Mutating a minibinder against a Desulfobacterales methyltransferase

The target is a methyltransferase from Desulfobacterales, or possibly one domain of it.

Target sequence: MRIIGGSLGGRKLASIRGMAIRPTADRVREAVFNILGSQSREAVVLDLFAGTGALGLEALSRGARRTVFVDHAAQAITLIRKNIVLCRIEDSAHVLQWDIIQNLHCLRPYQGVFDLIFIDPPYKRQMIASALIHLTGACLASPGAVAVAEHDASETIQLPPVWHLTDQRRYGHTGISFLTYQPSNIET

Starting binder sequence: QLTARDAKLDILRAFADALQERQQTGSNETARESFEKVKAENPESFAFFDDRTLYRKYESAFNEYFG

Here is the predicted structure of the unmutated complex.
């Protein structure tokens, strides 16, 4: 597994032998960032269910300002931190170990900050909808933020009213949904 | 060059690390130590803003966990 484009392009990332953490396929990750275009530039990024950190690291390579990586698995946290050191991006990366399914309370300080959000949970129904509910409830997204959700191609995602589907792609059994956040007014 | 946006993000990191530490350890003391570590590592960012200006955005989350 490697970073595909940007300033860190071609950099090999540490991975774990075995299947405890499923990385996004290189082909799917490349397609996602081709569709995003310049949207990662200067973005504050949230990588939920980060796994290896491949999505959040790719965003940093393509000009994101910061990425916050969140995963509950200690193995994922160790791997993400190793990859951050290998890429020499410690000043741009923040790693949190947290159970996203329960809530996103550790991120409350980041209210209104995230411009680009990746949601790539393991295969279980309603995990994307649950993450969107928690993301919305903690008011983490900036107006016009883009969320990118990876799911089974057959899955229909229930969206909170403030999230709107703007694009959807299929890559074999993998579905990718692009969502835009359009809130009512938010106090700063 | 340090921007207001970068300084804000450094301060928000300190609060998020504290919340994570409190959740993991049950200790307000270790949460405060975690916050102070990030603050000590980023003196220019914390000098950029008055800590009390950012406190209002943090206050409800902090008080829920540490109050």
């Amino acid at each position: 597994m490697r970073i595909i484009g940007g300033s860190l392009g071609g950099r090999k990332l540490a991975s774990i032998r075995g299947m405890a953490i499923r990385p996004t396929a290189d082909r799917v990750r490349e397609a996602v960032f081709n569709i995003l275009g310049s949207q990662s530039r200067e973005a504050v990024v949230l990588d939920l269910f980060a796994g290896t950190g491949a999505l959040g690291l790719e965003a940093l390579s393509r000009g994101a300002r910061r990425t916050v990586f969140v995963d509950h698995a200690a193995q994922a946290i160790t791997l993400i931190r190793k990859n951050i050191v290998l890429c020499r991006i410690e000043d741009s990366a923040h790693v949190l170990q947290w159970d996203i399914i329960q809530n996103l309370h550790c991120l409350r300080p980041y209210q209104g900050v995230f411009d680009l959000i990746f949601i790539d949970p393991p295969y279980k129904r309603q995990m994307i909808a649950s993450a969107l509910i928690h993301l919305t409830g903690a008011c983490l997204a900036s107006p016009g933020a883009v969320a990118v959700a990876e799911h089974d191609a057959s899955e229909t995602i229930q969206l909170p009213p403030v999230w709107h589907l703007t694009d959807q792609r299929r890559y074999g059994h993998t579905g990718i949904s692009f969502l835009t956040y359009q809130p009512s007014n938010i106090e700063t | 060059q340090l921007t207001a946006r970068d300084a804000k993000l450094d301060i928000l990191r300190a609060f998020a690390d504290a919340l994570q530490e409190r959740q993991q350890t049950g200790s307000n003391e270790t949460a405060r130590e975690s916050f102070e570590k990030v603050k000590a590592e980023n003196p220019e960012s914390f000098a950029f803003f008055d800590d009390r200006t950012l406190y209002r955005k943090y206050e409800s989350a902090f008080n829920e966990y540490f109050g």

All structures and binding changes here come from a computational model's assessment of predicted interfaces, and none is measured.

What do D6L, D17H and L19M, all in the binder's first helix, do in the opening round? Computed binding goes down. D6 forms salt bridges with the target's R65 and R66, whereas uncharged L6 only rests against R65. H17 loses the aspartate's hydrogen bond to target H94, and M19 keeps target P109 but lets go of C106. Losing the charge pairing is a plausible cost, though the three mutations cannot be separated. The starting design remains the reference.

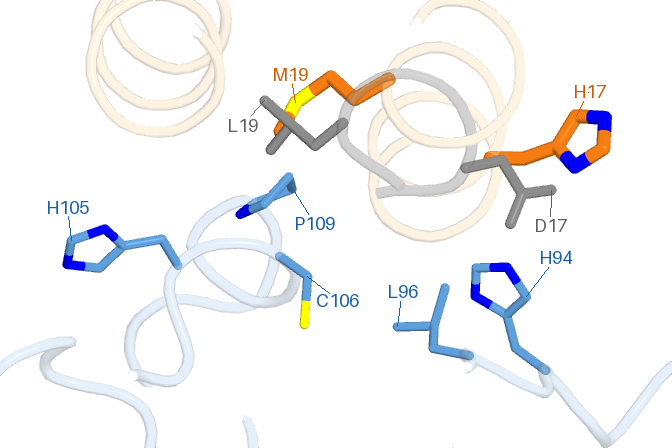
Binder mutations L19M and D17H near target H94, C106 and P109, with old side chains gray, new ones orange and target residues blue. Each close-up shows one of several predicted models, with close polar atoms joined by dashes; a bond that most other predictions lack is treated as absent in the text.

How do A16L and Q20L fare on the same helix? The variant is predicted to bind more weakly. A16 touches the target's Y110, and the larger leucine also reaches H94, L96 and L107. L20 stays against target L96 but cannot make glutamine's hydrogen bond to the Q97 backbone. Binder L19 also loses its packing, so the added bulk may disturb the neighbouring fit.

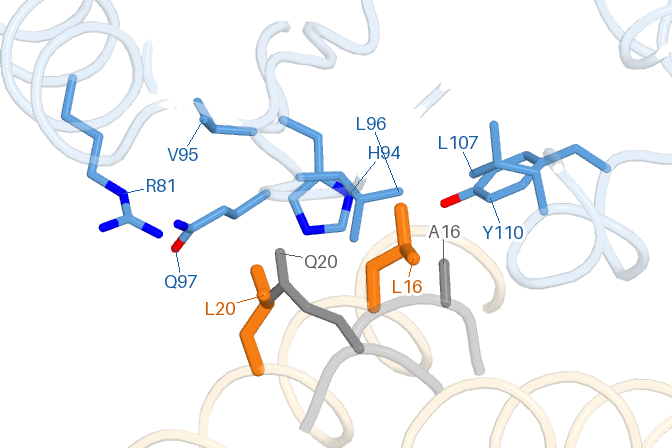
Binder mutations A16L and Q20L with target H94, L96, Q97 and Y110.

What happens with R5L and D17V? The pair underperforms badly in silico, and the model cannot place the binder reliably. R5, near the start of the first helix, had paired with the target's D115 and hydrogen-bonded to the E42 backbone, while D17 bonded to H94. Hydrocarbon side chains can do none of this, which may explain the drop.

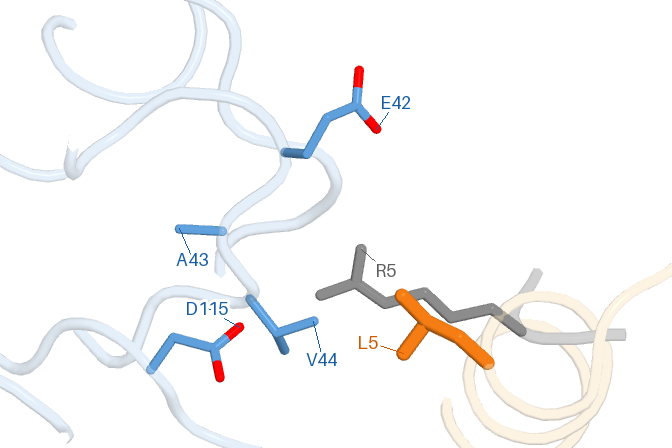
Binder mutation R5L with target E42, V44 and D115.

What about L9Q in the first helix with A61E in the fourth? Computed binding falls steeply, and no dependable complex emerges. L9 normally lies against the target's V44 and R66, on its strands, whereas A61 has no lasting contact in this reference. A polar amide is probably a poor substitute for leucine beside a valine, although the new glutamate may also contribute.

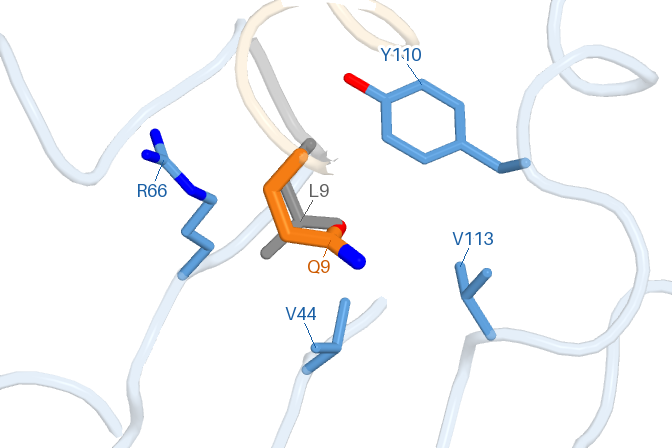
Binder mutation L9Q with target V44, R66 and V113.

And if L9Q is paired with L12K? The binder is predicted to bind far more weakly, with its position unresolved. L12, a helical turn beyond L9, covers the target's loop residues P109 and Y110. Putting an amide and a charge on this hydrophobic face would likely make it costly to bury.

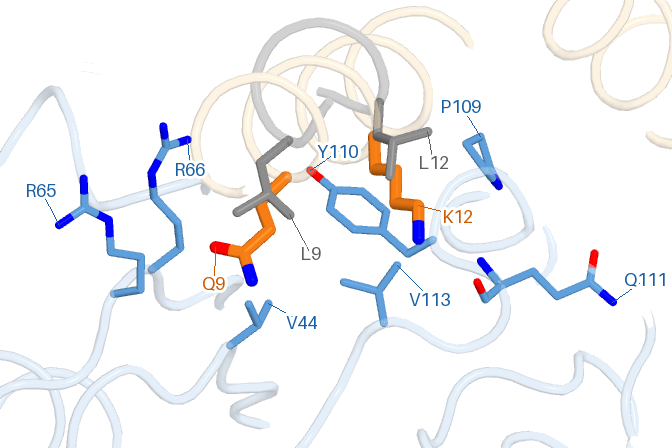
Binder mutations L12K and L9Q, laid onto the earlier design's pose, with target V44, R66, P109 and Y110.

Where do L9I and F15D lead? Computed binding drops sharply, leaving no trustworthy binding mode. F15, also in the first helix, sets its ring against target P109, a nonpolar contact that aspartate is ill suited to make. Isoleucine keeps position 9 hydrophobic but branches closer to the backbone, and this round cannot show whether that alone is tolerated.

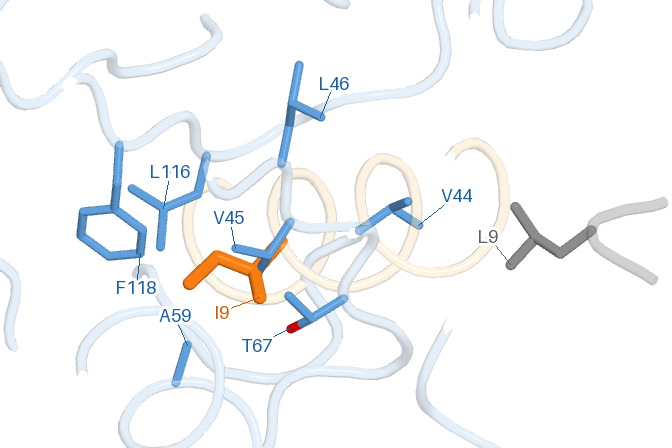
Binder mutation L9I, laid onto the earlier design's pose, with target V44, V45 and L46.

How does the combination of R13Y, D17P and Y65L perform? It underperforms the reference by a wide margin in silico. Y13 touches target H94 as arginine did and adds a backbone hydrogen bond with Y110. In the fourth helix, L65 reaches target W98 and H105, where tyrosine had no steady partner. P17, however, gives up H94, and proline tends to kink a helix, which could outweigh those gains.

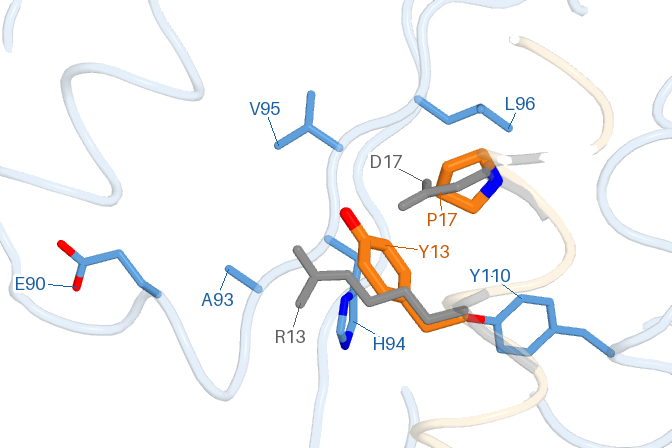
Binder mutations R13Y and D17P with target H94, L96 and Y110.

What comes of L9E with K57L? Predicted binding is much weaker, and the model finds no convincing arrangement. K57, in the fourth helix, had no regular contact to lose. Glutamate at position 9 might seem a match for the target's R66, but it would also bring a charge up against V44, the likelier source of trouble.

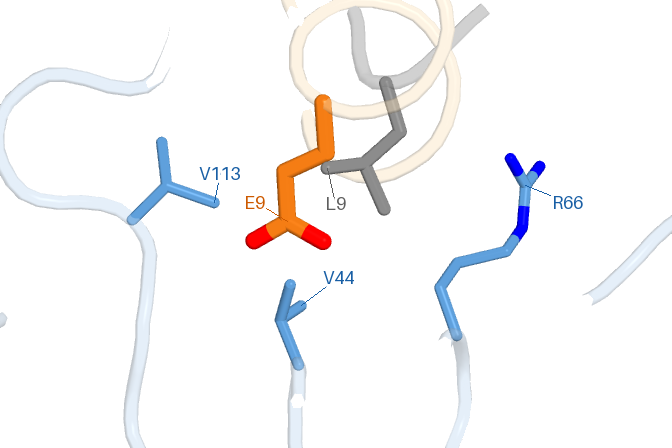
Binder mutation L9E, laid onto the earlier design's pose, with target V44, R66 and V113.

What is the effect of R13A with S34V? The variant is predicted to bind far more tightly and becomes the reference. Like arginine, A13 lies against target H94, but its backbone now hydrogen-bonds with H94 and Y110. Binder R5 also trades its salt bridge with target D115 for one with E42. A small side chain may let the first helix settle closer. Position 34, in the second helix, has no steady target contact before or after, but an indirect contribution from valine remains possible.

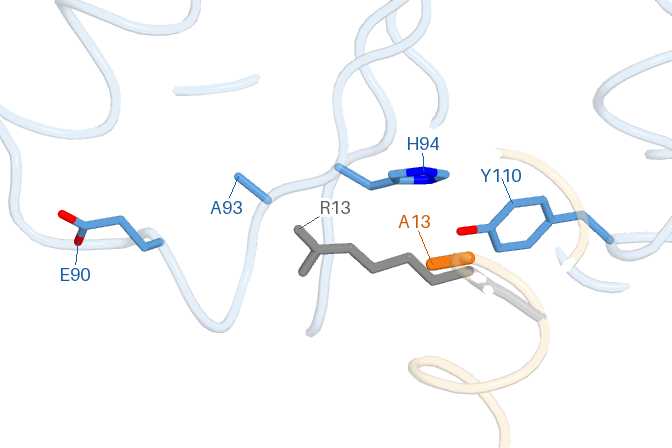
Binder mutation R13A with target E90, H94 and Y110.

How do Q20V and K57N compare with this reference? Computed binding goes down a long way, and the docking becomes uncertain. Q20 had leaned on the target's L96 and W98 while bonding to the Q97 backbone, and K57 only grazed P109. Valine, like the leucine tried earlier, lacks an amide for that bond, suggesting that polarity matters at position 20.

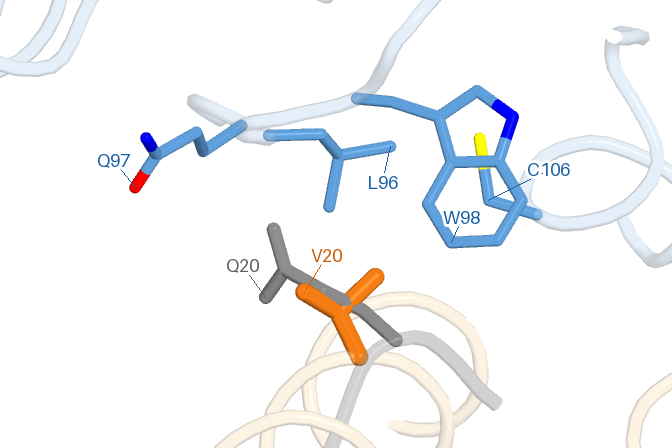
Binder mutation Q20V with target L96, Q97 and W98.

What follows from D6Y, L9G and A61W together? They do far worse in silico, with no reliable placement on the target. Tyrosine removes the charge facing target R65 and R66, and glycine removes the side chain covering V44 while loosening the helix. Tryptophan adds bulk where A61 now fits against target R108 and P109. Any of these could be responsible.

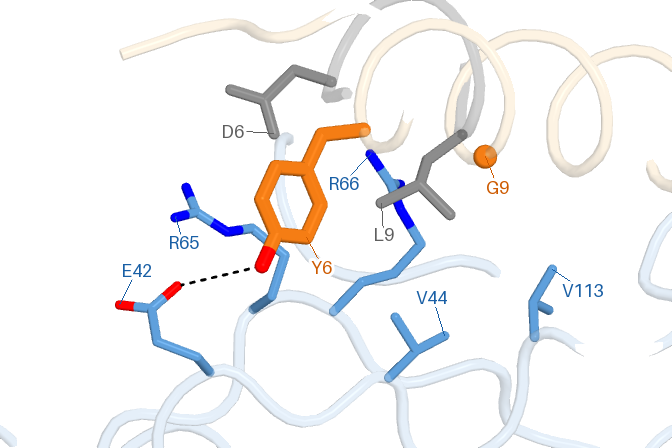
Binder mutations D6Y and L9G with target V44, R65 and R66.

What if the neighbouring positions change to F15A and A16L? The binder is predicted to bind much more weakly, and its orientation is left in doubt. Alanine removes the ring that met target P109, while leucine enlarges a residue already touching target L96 and Y110. The pair may leave a gap in one spot and crowding in the next.

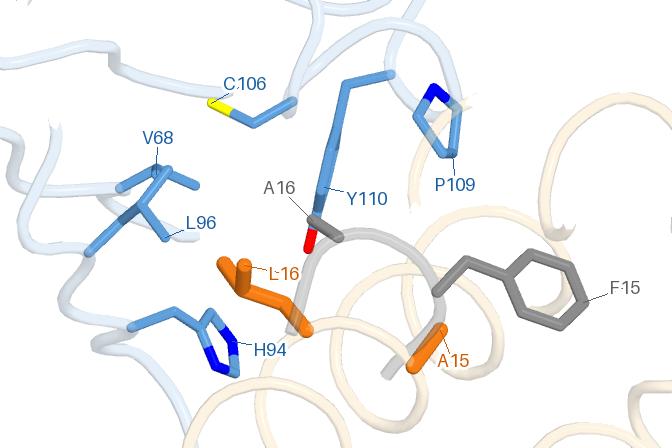
Binder mutations A16L and F15A with target L96, P109 and Y110.

What do A13V and A61G bring? Computed binding declines steeply. V13 still meets target H94, but the backbone hydrogen bonds with H94 and Y110 disappear. G61 loses alanine's packing and only brushes target H105 and R108. The binder shifts, with its R5 returning from target E42 to D115. Alanine's compact, helix-friendly side chain may suit both sites better.

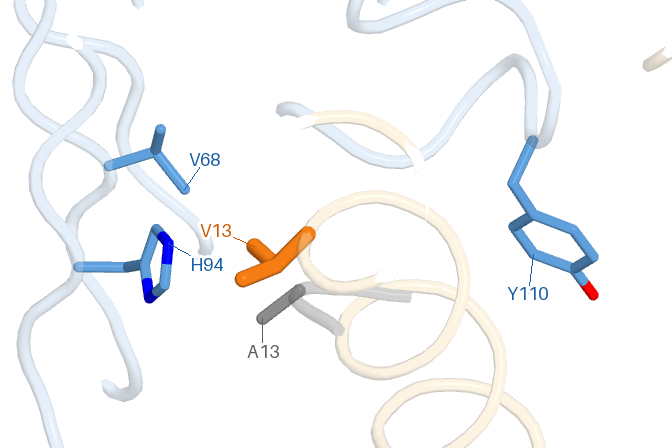
Binder mutation A13V with target V68, H94 and Y110.

How does the first helix take L12Y, A16S and L19K? The variant underperforms heavily in silico and yields no credible complex. The original residues form a nonpolar strip over the target's L96, C106, P109 and Y110. Adding hydroxyl groups, a bulky ring and a charge probably spoils both its shape and its hydrophobic character.

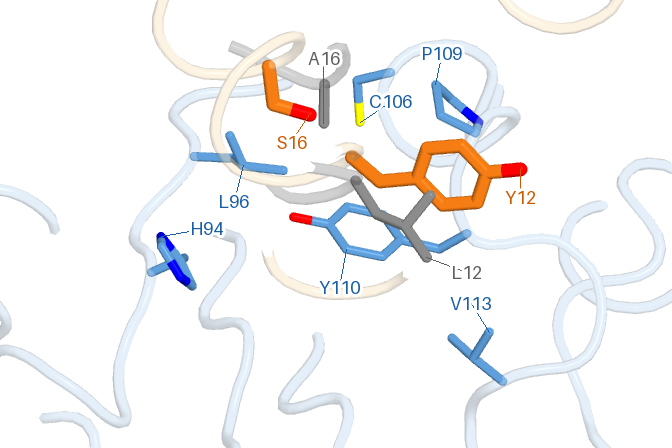
Binder mutations L12Y and A16S with target L96, P109 and Y110.

What does a round with L12V and A16Y show? Predicted binding is far weaker. V12 keeps leucine's target partners, P109 and Y110, while Y16 retains L96 and Y110 and adds packing and a hydrogen bond at C106. Yet the binder moves, and its R5 loses target E42. The large ring may force that movement, so extra local contacts need not mean a better overall fit.

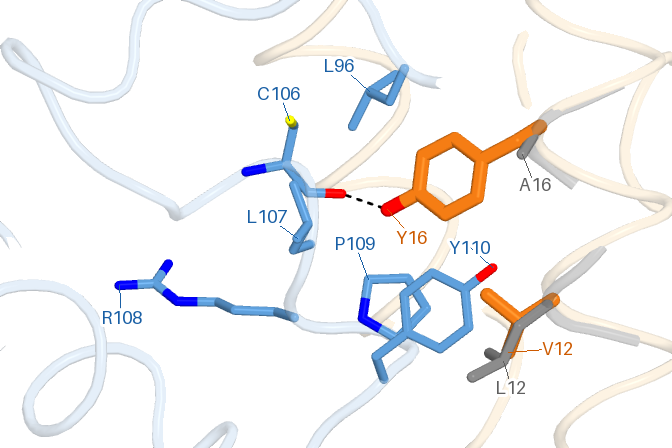
Binder mutations A16Y and L12V, with the old binder laid onto the new pose, near target L96, C106, P109 and Y110.

What about D17Y and Q23H, toward the end of the first helix? Computed binding is about the same, and the reference stays. Y17 gives up the hydrogen bond to target H94 but lies against H94 and L96 and bonds to the V95 backbone. H23 touches target W98 just as glutamine did. The new contacts appear to offset the loss, so aspartate is not the only option at position 17.

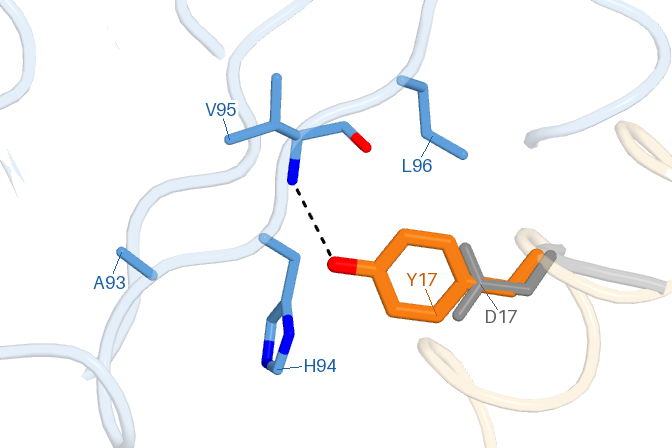
Binder mutation D17Y with target H94, V95 and L96.

How do D10E in the first helix and E64Q in the fourth turn out? They perform on a par with the reference in silico and are not kept. The longer E10 loses its salt bridge with target R66, as does binder D6. Q64 replaces a salt bridge to target R108 with a hydrogen bond. The contacts do not explain why these losses cost so little.

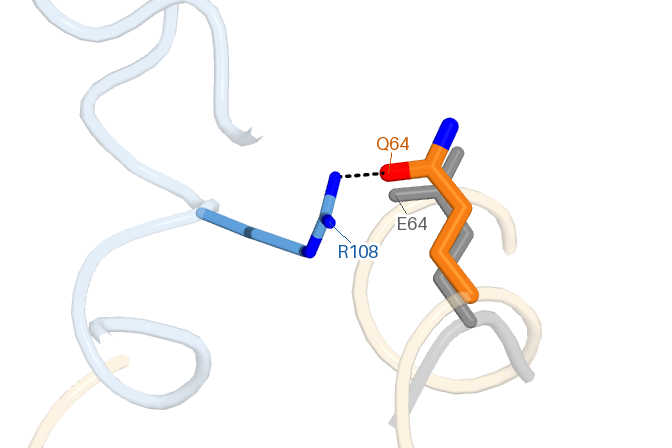
Binder mutation E64Q with target R108.

What results from T53A, K57R and S60T, all in the fourth helix? The variant is predicted to bind more tightly and becomes the reference. Where lysine grazed the target's P109, R57 hydrogen-bonds to the backbone of P109 and Q111. T60 newly brushes target R108, and position 53 stays clear of the interface. Binder E64 and Y65 gain contacts as A16, L19 and Q20 lose some. Arginine's ability to donate several hydrogen bonds is a likely reason for the gain, though it is not tested alone.

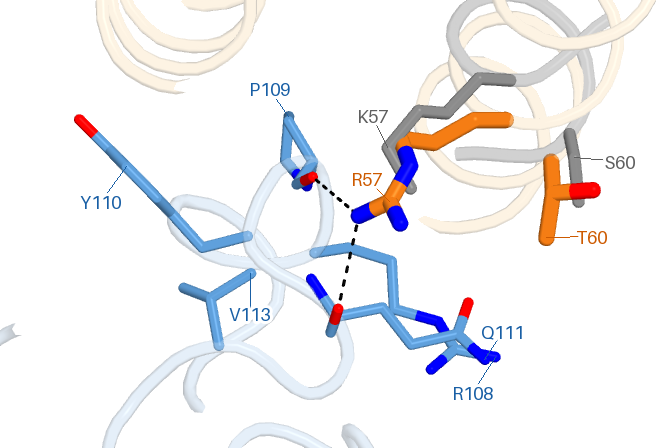
Binder mutations K57R and S60T with target R108, P109 and Q111.

This is the best design overall. It carries R13A, S34V, T53A, K57R and S60T, has a confidently modelled interface, and is predicted to bind far more tightly than the start.

Final binder sequence: QLTARDAKLDILAAFADALQERQQTGSNETAREVFEKVKAENPESFAFFDDRALYRRYETAFNEYFG

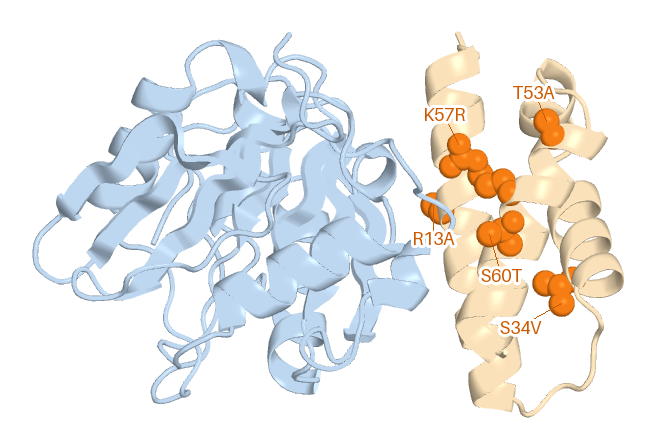
The whole final complex, with the target pale blue, the binder pale orange and side chains that differ from the start as orange spheres.

So what does this target want from a binder? Every round combines mutations, so preferences at single positions are inferences. The predictions favor a first helix with hydrophobic L9 against the target's V44 and R66, and L12, F15 and L19 around its P109 and Y110 loop, with small alanines at positions 13 and 16. Around that strip, they favor binder R5 near target E42, acidic D6 facing R65 and R66, and a Q20 amide for the Q97 backbone. In the fourth helix, they favor R57 reaching the target's loop backbone and a compact A61 beside R108 and P109.

Binder positions 10, 17, 23 and 64 appear to allow some substitution. The changes to avoid, on these predictions, are polar or charged residues in the hydrophobic strip, extra bulk at 13 or 16, and proline or glycine within the contacting helices.